# Reshaping a minibinder against a bacterial nuclease domain

The target was a bacterial Phage-Barnase-EndoU-ColicinE5/D-RelE like nuclease 2 domain-containing protein.

Target sequence: MFSVNKVPIRLTEKQWGHIIKRHPELKGQKEKITETISEPDFIQEGDEGTFISIRHYSKTPLTEKYCIVVYREVNKQEGFVITAYFATKPVKWRRTLWKR

Starting binder sequence: SLEEEEEEENRRFFRRQVRKARRKLRKSKKVSKRVKRKARRFIDLAEEFDFLWVIIKMLDWLGSDDDDEDAVFDAMEDAERLARAERRRRRAQ

Backbone model:
């Protein structure tokens, strides 16, 4: 998958296994991670140079309707997913780096 | 391998975020002792089960002046539910 900066972002099967083990609600929701990185509603600045891609969904396994994906761009040629989860709303204080 | 390097980087990032959350919670002047004890319990839970998302939500709460305390504690209840489910799976194996 590609970030909005055209950087290839990888989610290995091993990392996906770690994510769903710790976030069982994401089982069957891998496509939301791809969509949120590639076509987010907006991107917030994360800690230590990470990016937080955010996309609203009308239907999720929880009452929380925002898909949140934390990822890193190592350089212009590669990046990887750190974690993902659902949230009720994004925080207000993080700087917005990109909007749709 | 790239997968092994990514896993190691993710574990280091997680550990740094846990330490940061503990430090910010300890230093907070606006959070009562009772709430600090509750929040520390959830940081410990997140560390036990590698719930990075809990740590991120905790950091977001601690970084805001007027953050919604109810929203962060709702997330912690979700984390506790997931931890209980994981413990049940471990006992059934």
């Amino acid at each position: 998958m590609f970030s909005v900066n055209k950087v290839p972002i990888r989610l290995t099967e091993k990392q996906w296994g770690h994510i769903i083990k710790r976030h069982p609600e994401l089982k069957g929701q891998k496509e939301k991670i791809t969509e949120t990185i590639s076509e987010p509603d907006f991107i917030q600045e994360g800690d230590e140079g990470t990016f937080i891609s955010i996309r609203h969904y009308s239907k999720t396994p929880l009452t929380e309707k925002y898909c949140i994906v934390v990822y890193r761009e190592v350089n212009k040629q590669e990046g990887f997913v750190i974690t993902a989860y659902f949230a009720t709303k994004p925080v207000k204080w993080r700087r917005t780096l990109w909007k749709r | 391998s790239l997968e092994e390097e990514e896993e190691e980087e993710n574990r280091r990032f997680f550990r740094r975020q846990v330490r940061k959350a503990r430090r910010k919670l300890r230093k907070s002047k606006k959070v009562s002792k009772r709430v600090k004890r509750k929040a520390r319990r959830f940081i410990d839970l997140a560390e036990e089960f590698d719930f990075l998302w809990v740590i991120i939500k905790m950091l977001d709460w601690l970084g805001s002046d007027d953050d919604d305390e109810d929203a962060v504690f709702d997330a912690m209840e979700d984390a506790e539910r997931l931890a209980r489910a994981e413990r049940r799976r471990r006992r059934a194996q």

Nothing was measured in a lab: the structures and the verdict on each change all came from computer prediction.

## Helices 1 and 3 against the target's strands

Let's begin with the binder mutant F13→L + L82→M, whose predicted affinity fell below that of the starting sequence, our working design. F13, in helix 1, had rested against the target's E48, T50 and I82, and L82, in helix 4, against its P24. The mutant could not be placed reliably on the target. Leucine may have covered too little of the ring's footprint, but either substitution could have been responsible.

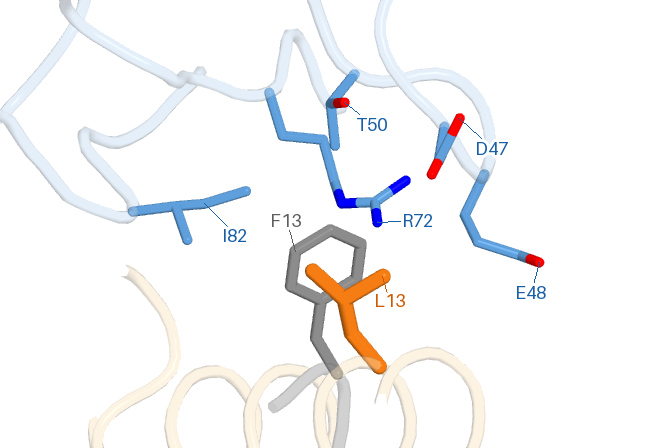
F13→L near target D47, E48, T50, R72 and I82, with the old side chain gray, the new one orange and the target's residues blue. Only one of the repeated predictions is pictured each time, with dashes for its possible hydrogen bonds; the description keeps to bonds found in a majority of the models.

The I56→G variant lost predicted affinity. I56, in helix 3, had only grazed target V70, T83, Y85 and R94, yet with glycine the binding geometry became uncertain. Glycine removes hydrophobic bulk and tends to loosen helices, so I suspect a loss of structural support.

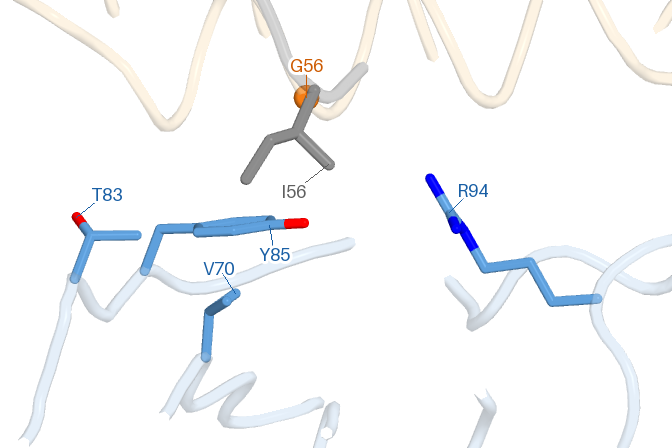
I56→G near target V70, T83, Y85 and R94.

Following E6→A + F13→L + G63→S, computed affinity decreased relative to the working design. In helix 1, E6 had lain against target R10 and F80 and formed a salt bridge with that arginine, which alanine cannot do. The F13 ring was removed again, and serine replaced a helix 3 glycine that had brushed target W93. No dependable complex emerged to help separate these effects.

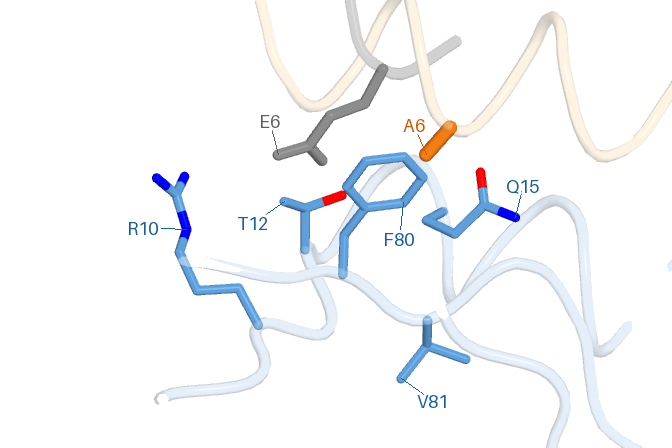
E6→A near target R10, T12, Q15, F80 and V81.

My read on the prediction for E3→D + D60→F was a probable large loss of affinity. E3, early in helix 1, had touched target T12. D60, in helix 3, had nestled against target V91 and W93, with a backbone hydrogen bond to that tryptophan and a salt bridge to target R94. Phenylalanine cannot pair with a charge, a plausible cost, although the mutant's placement was unresolved.

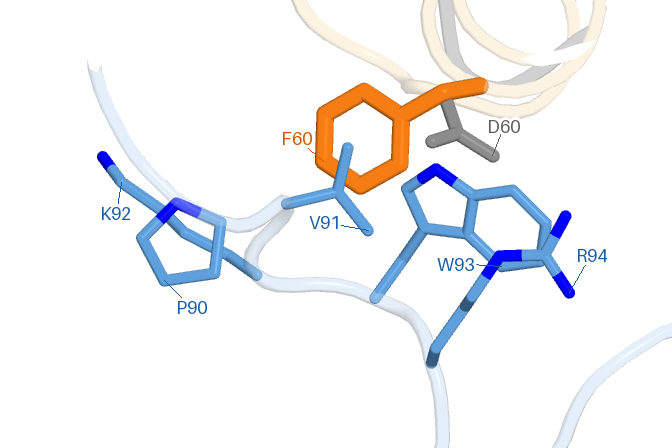
D60→F, overlaid on the earlier design's pose, near target V91, W93 and R94.

## Around the target's R22 and its other charged residues

As for F49→Y, predicted affinity stayed about level, and the substitution was not kept. F49, in helix 2, had made a backbone hydrogen bond to target R22, whereas tyrosine only skimmed that residue. Binder R89 also came near the similarly charged target K21. The added hydroxyl apparently offered little.

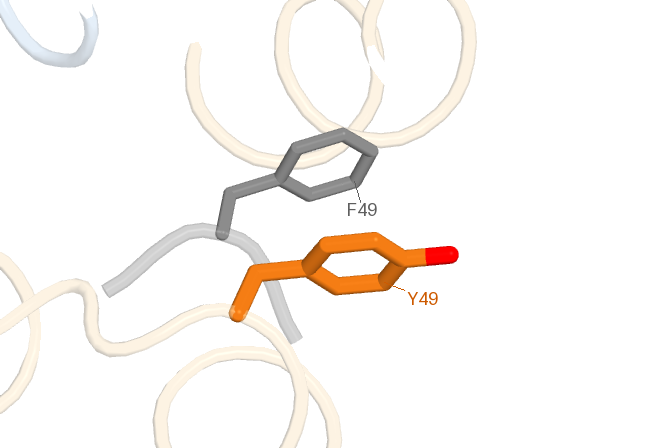
F49→Y, with no target residue close enough to be drawn.

The K20→M + D50→Q mutant gave up predicted affinity. K20, in helix 1, had formed a salt bridge with target D47, and the loop residue D50 another with target R22. Both replacements were neutral, and no clear binding arrangement remained. At least one of those charge pairs may have been helping.

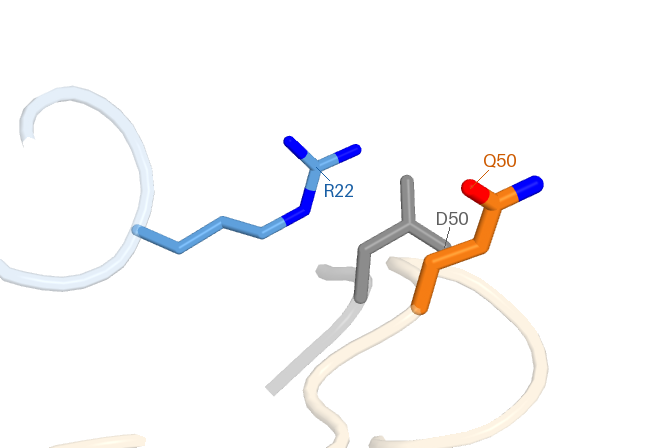
D50→Q beside target R22.

After F51→Y + L82→R, modelled affinity dropped far below the working design's. The loop residue F51 had leaned on target R22, and L82 on target P24. Arginine at 82 would bring positive charge near the target's R22, so repulsion was one possibility. With two substitutions and no trustworthy pose, that remained a guess.

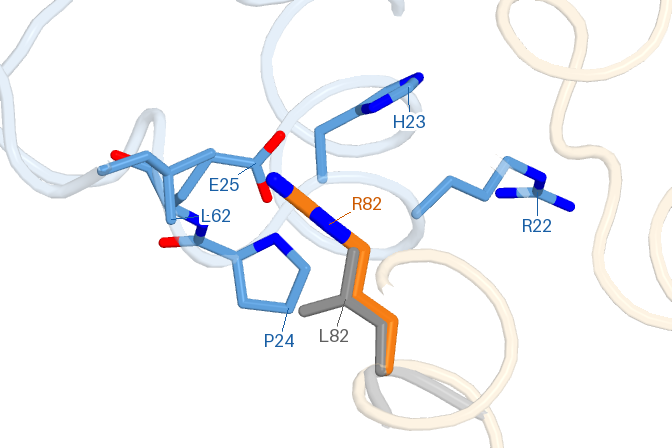
L82→R, overlaid on the earlier design's pose, near target R22, H23, P24 and E25.

I read the prediction for K57→I + D60→M + E86→D as a likely steep loss of affinity. K57, in helix 3, had paired with target E64, lain against Y85 and hydrogen-bonded to the F86 backbone. D60 had paired with target R94, while E86, in helix 4, scarcely reached target K21. The mutant had no well-defined placement, perhaps because hydrophobic side chains at 57 and 60 could not replace those polar links.

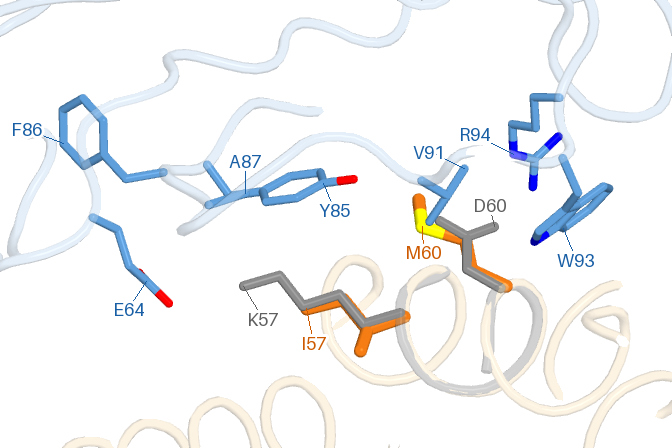
D60→M + K57→I, overlaid on the earlier design's pose, near target E64, Y85, F86, W93 and R94.

## Helix 1 and the patch at target F80 and I82

For N10→M + R16→H, the verdict was diminished predicted affinity. In helix 1, N10 had sat against target I82. R16 had contacted and salt-bridged target E48, though it also lay near the positive target R72. Histidine, shorter and mostly neutral, would struggle to keep that bridge, but the complex was too uncertain to show what either new residue did.

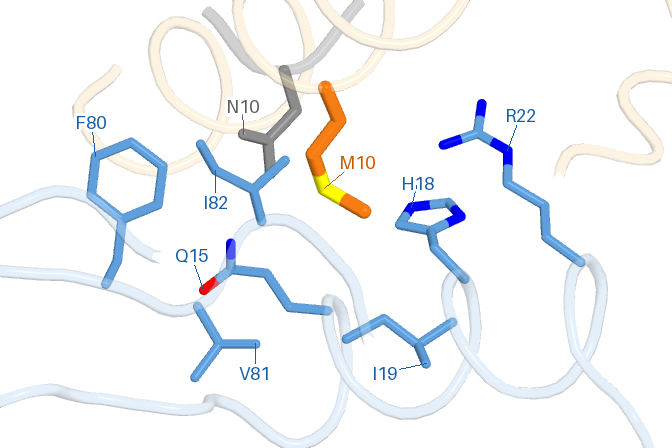
N10→M near target Q15, F80, V81 and I82.

The F13→E + S64→D variant lost a great deal of predicted affinity. Glutamate replaced the ring that had covered target E48, T50 and I82, and aspartate replaced a loop serine lightly touching target W93. No reliable pose was found. An acid at 13 would plausibly sacrifice hydrophobic contact and repel target D47 and E48, though position 64 may have contributed too. The starting sequence was still the working design.

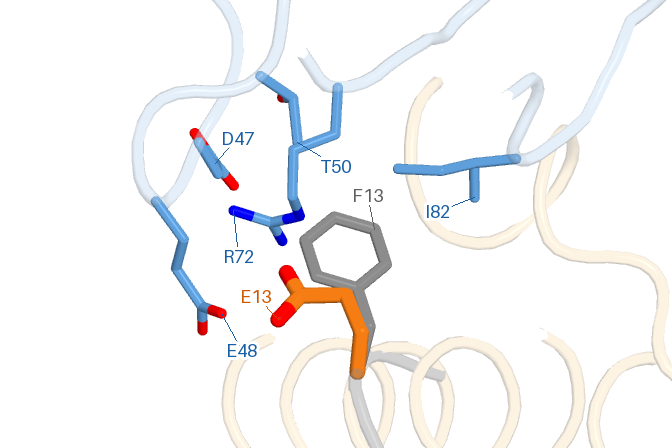
F13→E, overlaid on the earlier design's pose, near target D47, E48, T50 and I82.

Following N10→I, predicted affinity increased greatly, and this mutant became the working design. Asparagine had contacted target I82; isoleucine engaged both F80 and I82. A compact, branched hydrocarbon presumably suited that nonpolar patch better than a polar amide. This lone substitution earned the credit, even as binder D60 stopped packing against target W93 and binder L82 left target P24.

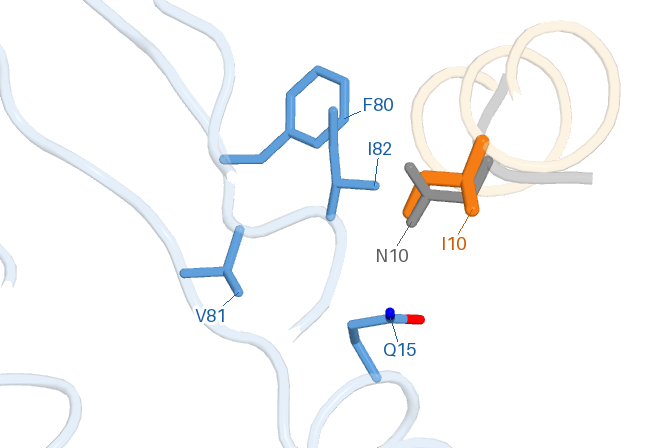
N10→I near target Q15, F80, V81 and I82.

My reading of the prediction for E6→D + K27→R + L82→Q was a probable affinity gain, and all three were carried forward. D6 preserved the salt bridge to target R10 and the contact with F80. Position 27, in helix 1, had no lasting target contact either way. Where L82 had only brushed target R22, glutamine settled against it and hydrogen-bonded to its backbone.

That made Q82 my leading candidate, though it was never tested alone. Elsewhere, binder I10 reached target Q15, and binder W53 traded packing with target Y85 for R22. Binder D50 lost a backbone hydrogen bond to that same arginine, and the binder's positive R89 drew near it.

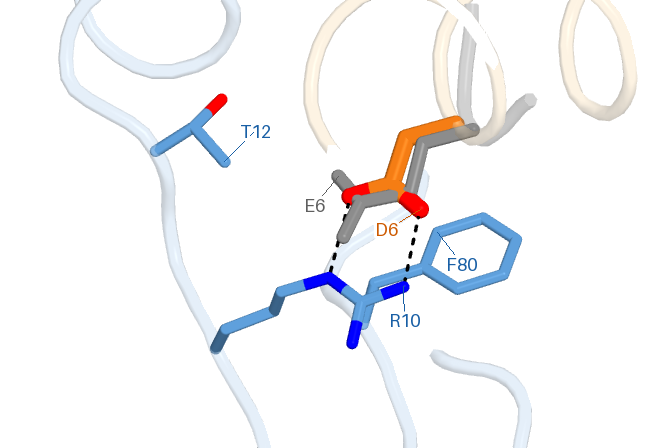
E6→D near target R10, T12 and F80.

## Helix 3 and the rim near target W93

The status of S64→L was sharply diminished predicted affinity, so serine stayed. Leucine pressed against target W93, which serine had hardly reached, so the contacts did not explain the loss. Both replacements tried here appeared in much poorer mutants, hinting that this loop preferred serine.

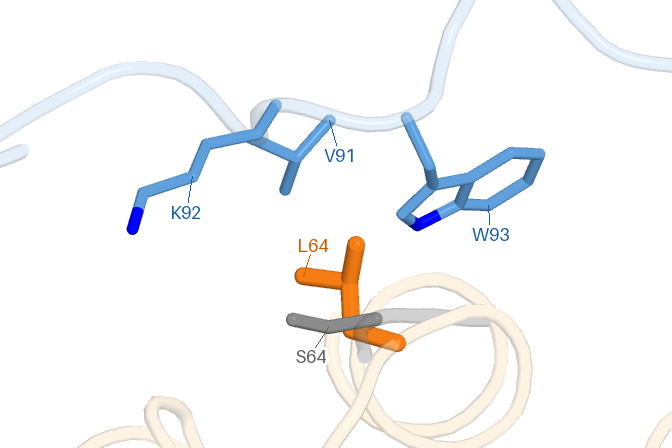
S64→L near target V91, K92 and W93.

The I56→L + D78→R mutant lost computed affinity and was set aside. I56 had faint contacts with target V70, T83 and Y85; leucine retained those with V70 and T83. Binder K57 also came off target Y85, and binder R89 moved away from target R22. Position 78, in helix 4, made no consistent target contact before or after. The altered branching at 56 may have disturbed how helix 3 sat.

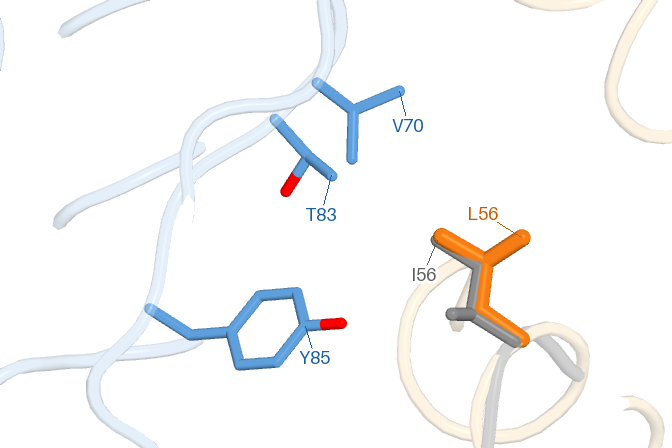
I56→L near target V70, T83 and Y85.

With Q17→M + G63→E, modelled affinity rose, and both substitutions entered the working design. In helix 1, methionine kept glutamine's contact with target D47 but gave up its hydrogen bond to E48. E63 lay against target W93, which glycine had merely grazed, and binder D60 exchanged its backbone hydrogen bond to that tryptophan for a different hydrogen bond to it. Binder R16 lost its bridge to target E48 but also escaped the like charge of target R72. Better contact around the tryptophan may have helped, although neither substitution was isolated.

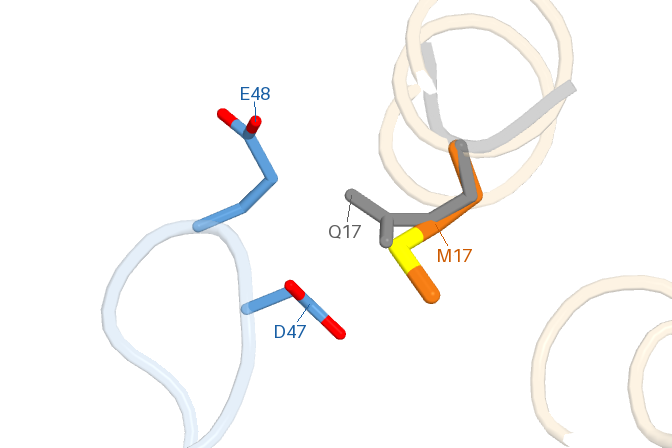
Q17→M near target D47 and E48.

## The hydrophobic patch and its surroundings

I took the prediction for I10→Y as a probable large loss of affinity, and isoleucine stayed. It had spanned target Q15, F80 and I82, while tyrosine held only I82. Binder F13 also lost contact with target D47, and binder R89 moved away from target R22. The large, rigid ring probably fitted this patch poorly.

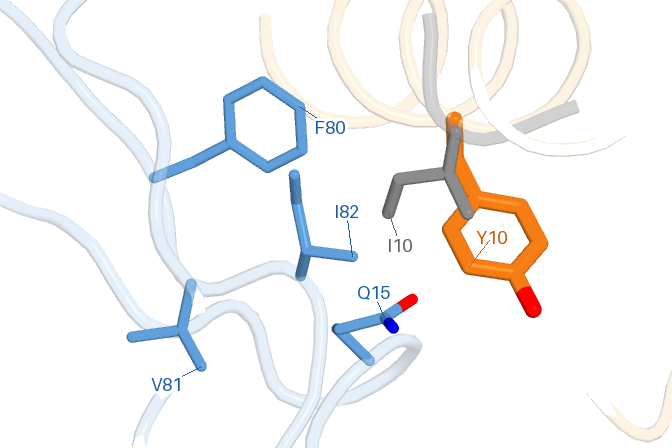
I10→Y near target Q15, F80, V81 and I82.

As for D78→R alone, predicted affinity was roughly retained, and the working design did not change. Aspartate had by now been skimming target R22; arginine found no regular partner, and binder E86 lost a salt bridge with target K21. This pointed toward I56→L as the liability in the earlier pair, although the background had since changed.

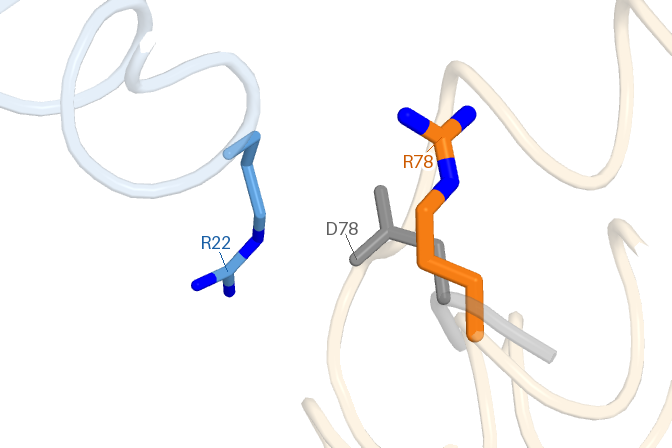
D78→R near target R22.

The E9→A variant kept about the same predicted affinity and was not adopted. At this helix 1 position, both glutamate and alanine contacted target F80, suggesting that the carboxylate added little in this design.

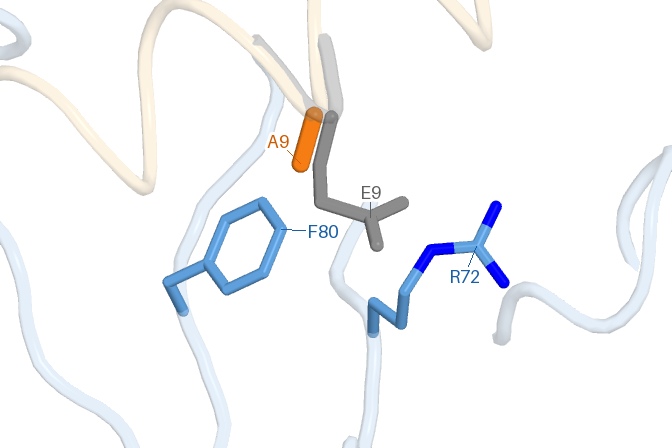
E9→A near target R72 and F80.

Following F51→M + I56→L + F73→E, computed affinity decreased steeply, and the mutant was discarded. Methionine only brushed target R22, where F51 had rested, and binder W53 lost its packing there too. The faint contacts of position 56 shifted from target T83 and Y85 to D47 and T83, while binder M17 picked up target E48. Position 73, in helix 4, had no stable target contact in either form. Less aromatic cover for the arginine, the leucine at 56, or a fold unsettled by the new charge could each have contributed.

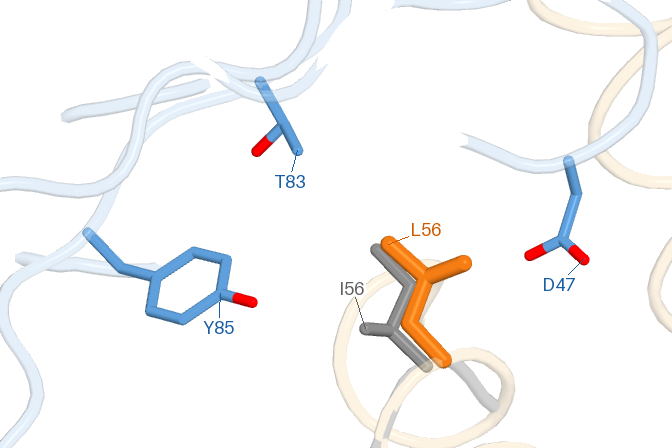
I56→L near target D47, T83 and Y85.

## The interface as a whole

The best design carried E6→D + N10→I + Q17→M + K27→R + G63→E + L82→Q. It was predicted to bind far better than the start, with a confidently modelled interface.

Final binder sequence: SLEEEDEEEIRRFFRRMVRKARRKLRRSKKVSKRVKRKARRFIDLAEEFDFLWVIIKMLDWLESDDDDEDAVFDAMEDAERQARAERRRRRAQ

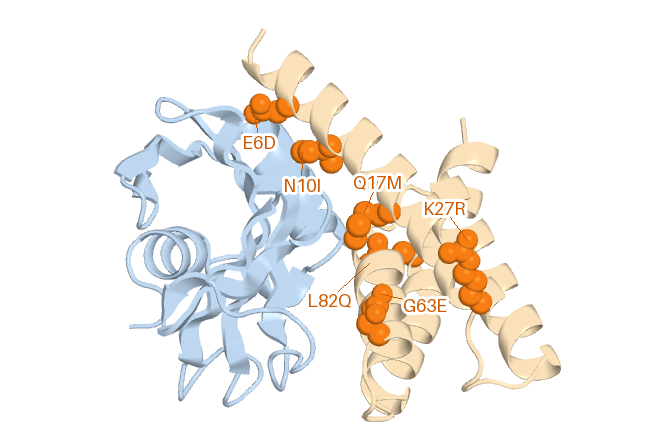
The final complex, with the target pale blue, the binder pale orange and the side chains that differ from the start as orange spheres.

So what did this target want? Most clearly, the predictions favored a compact, branched hydrophobic residue at binder position 10, with isoleucine against target Q15, F80 and I82. Beside it they favored keeping phenylalanine at 13, although that position only ever changed together with others.

Around this center, the favored design matched the target's charges: binder D6, E7 and D60 met target R10, K14 and R94, and binder K20 met target D47. It surrounded target R22 with the aromatic F51 and W53 and the hydrogen-bonding Q82. Binder M17 and E63, against target D47 and W93, were favored as a pair, while the single substitutions at 9, 49 and 78 made little difference.

The predictions argued directly against tyrosine at binder position 10, glycine at 56 and leucine at 64. More tentatively, from combined substitutions, they disfavored leucine at 56, replacing F13 or F51, putting arginine at 82, and removing the charges at 20, 50, 57 or 60.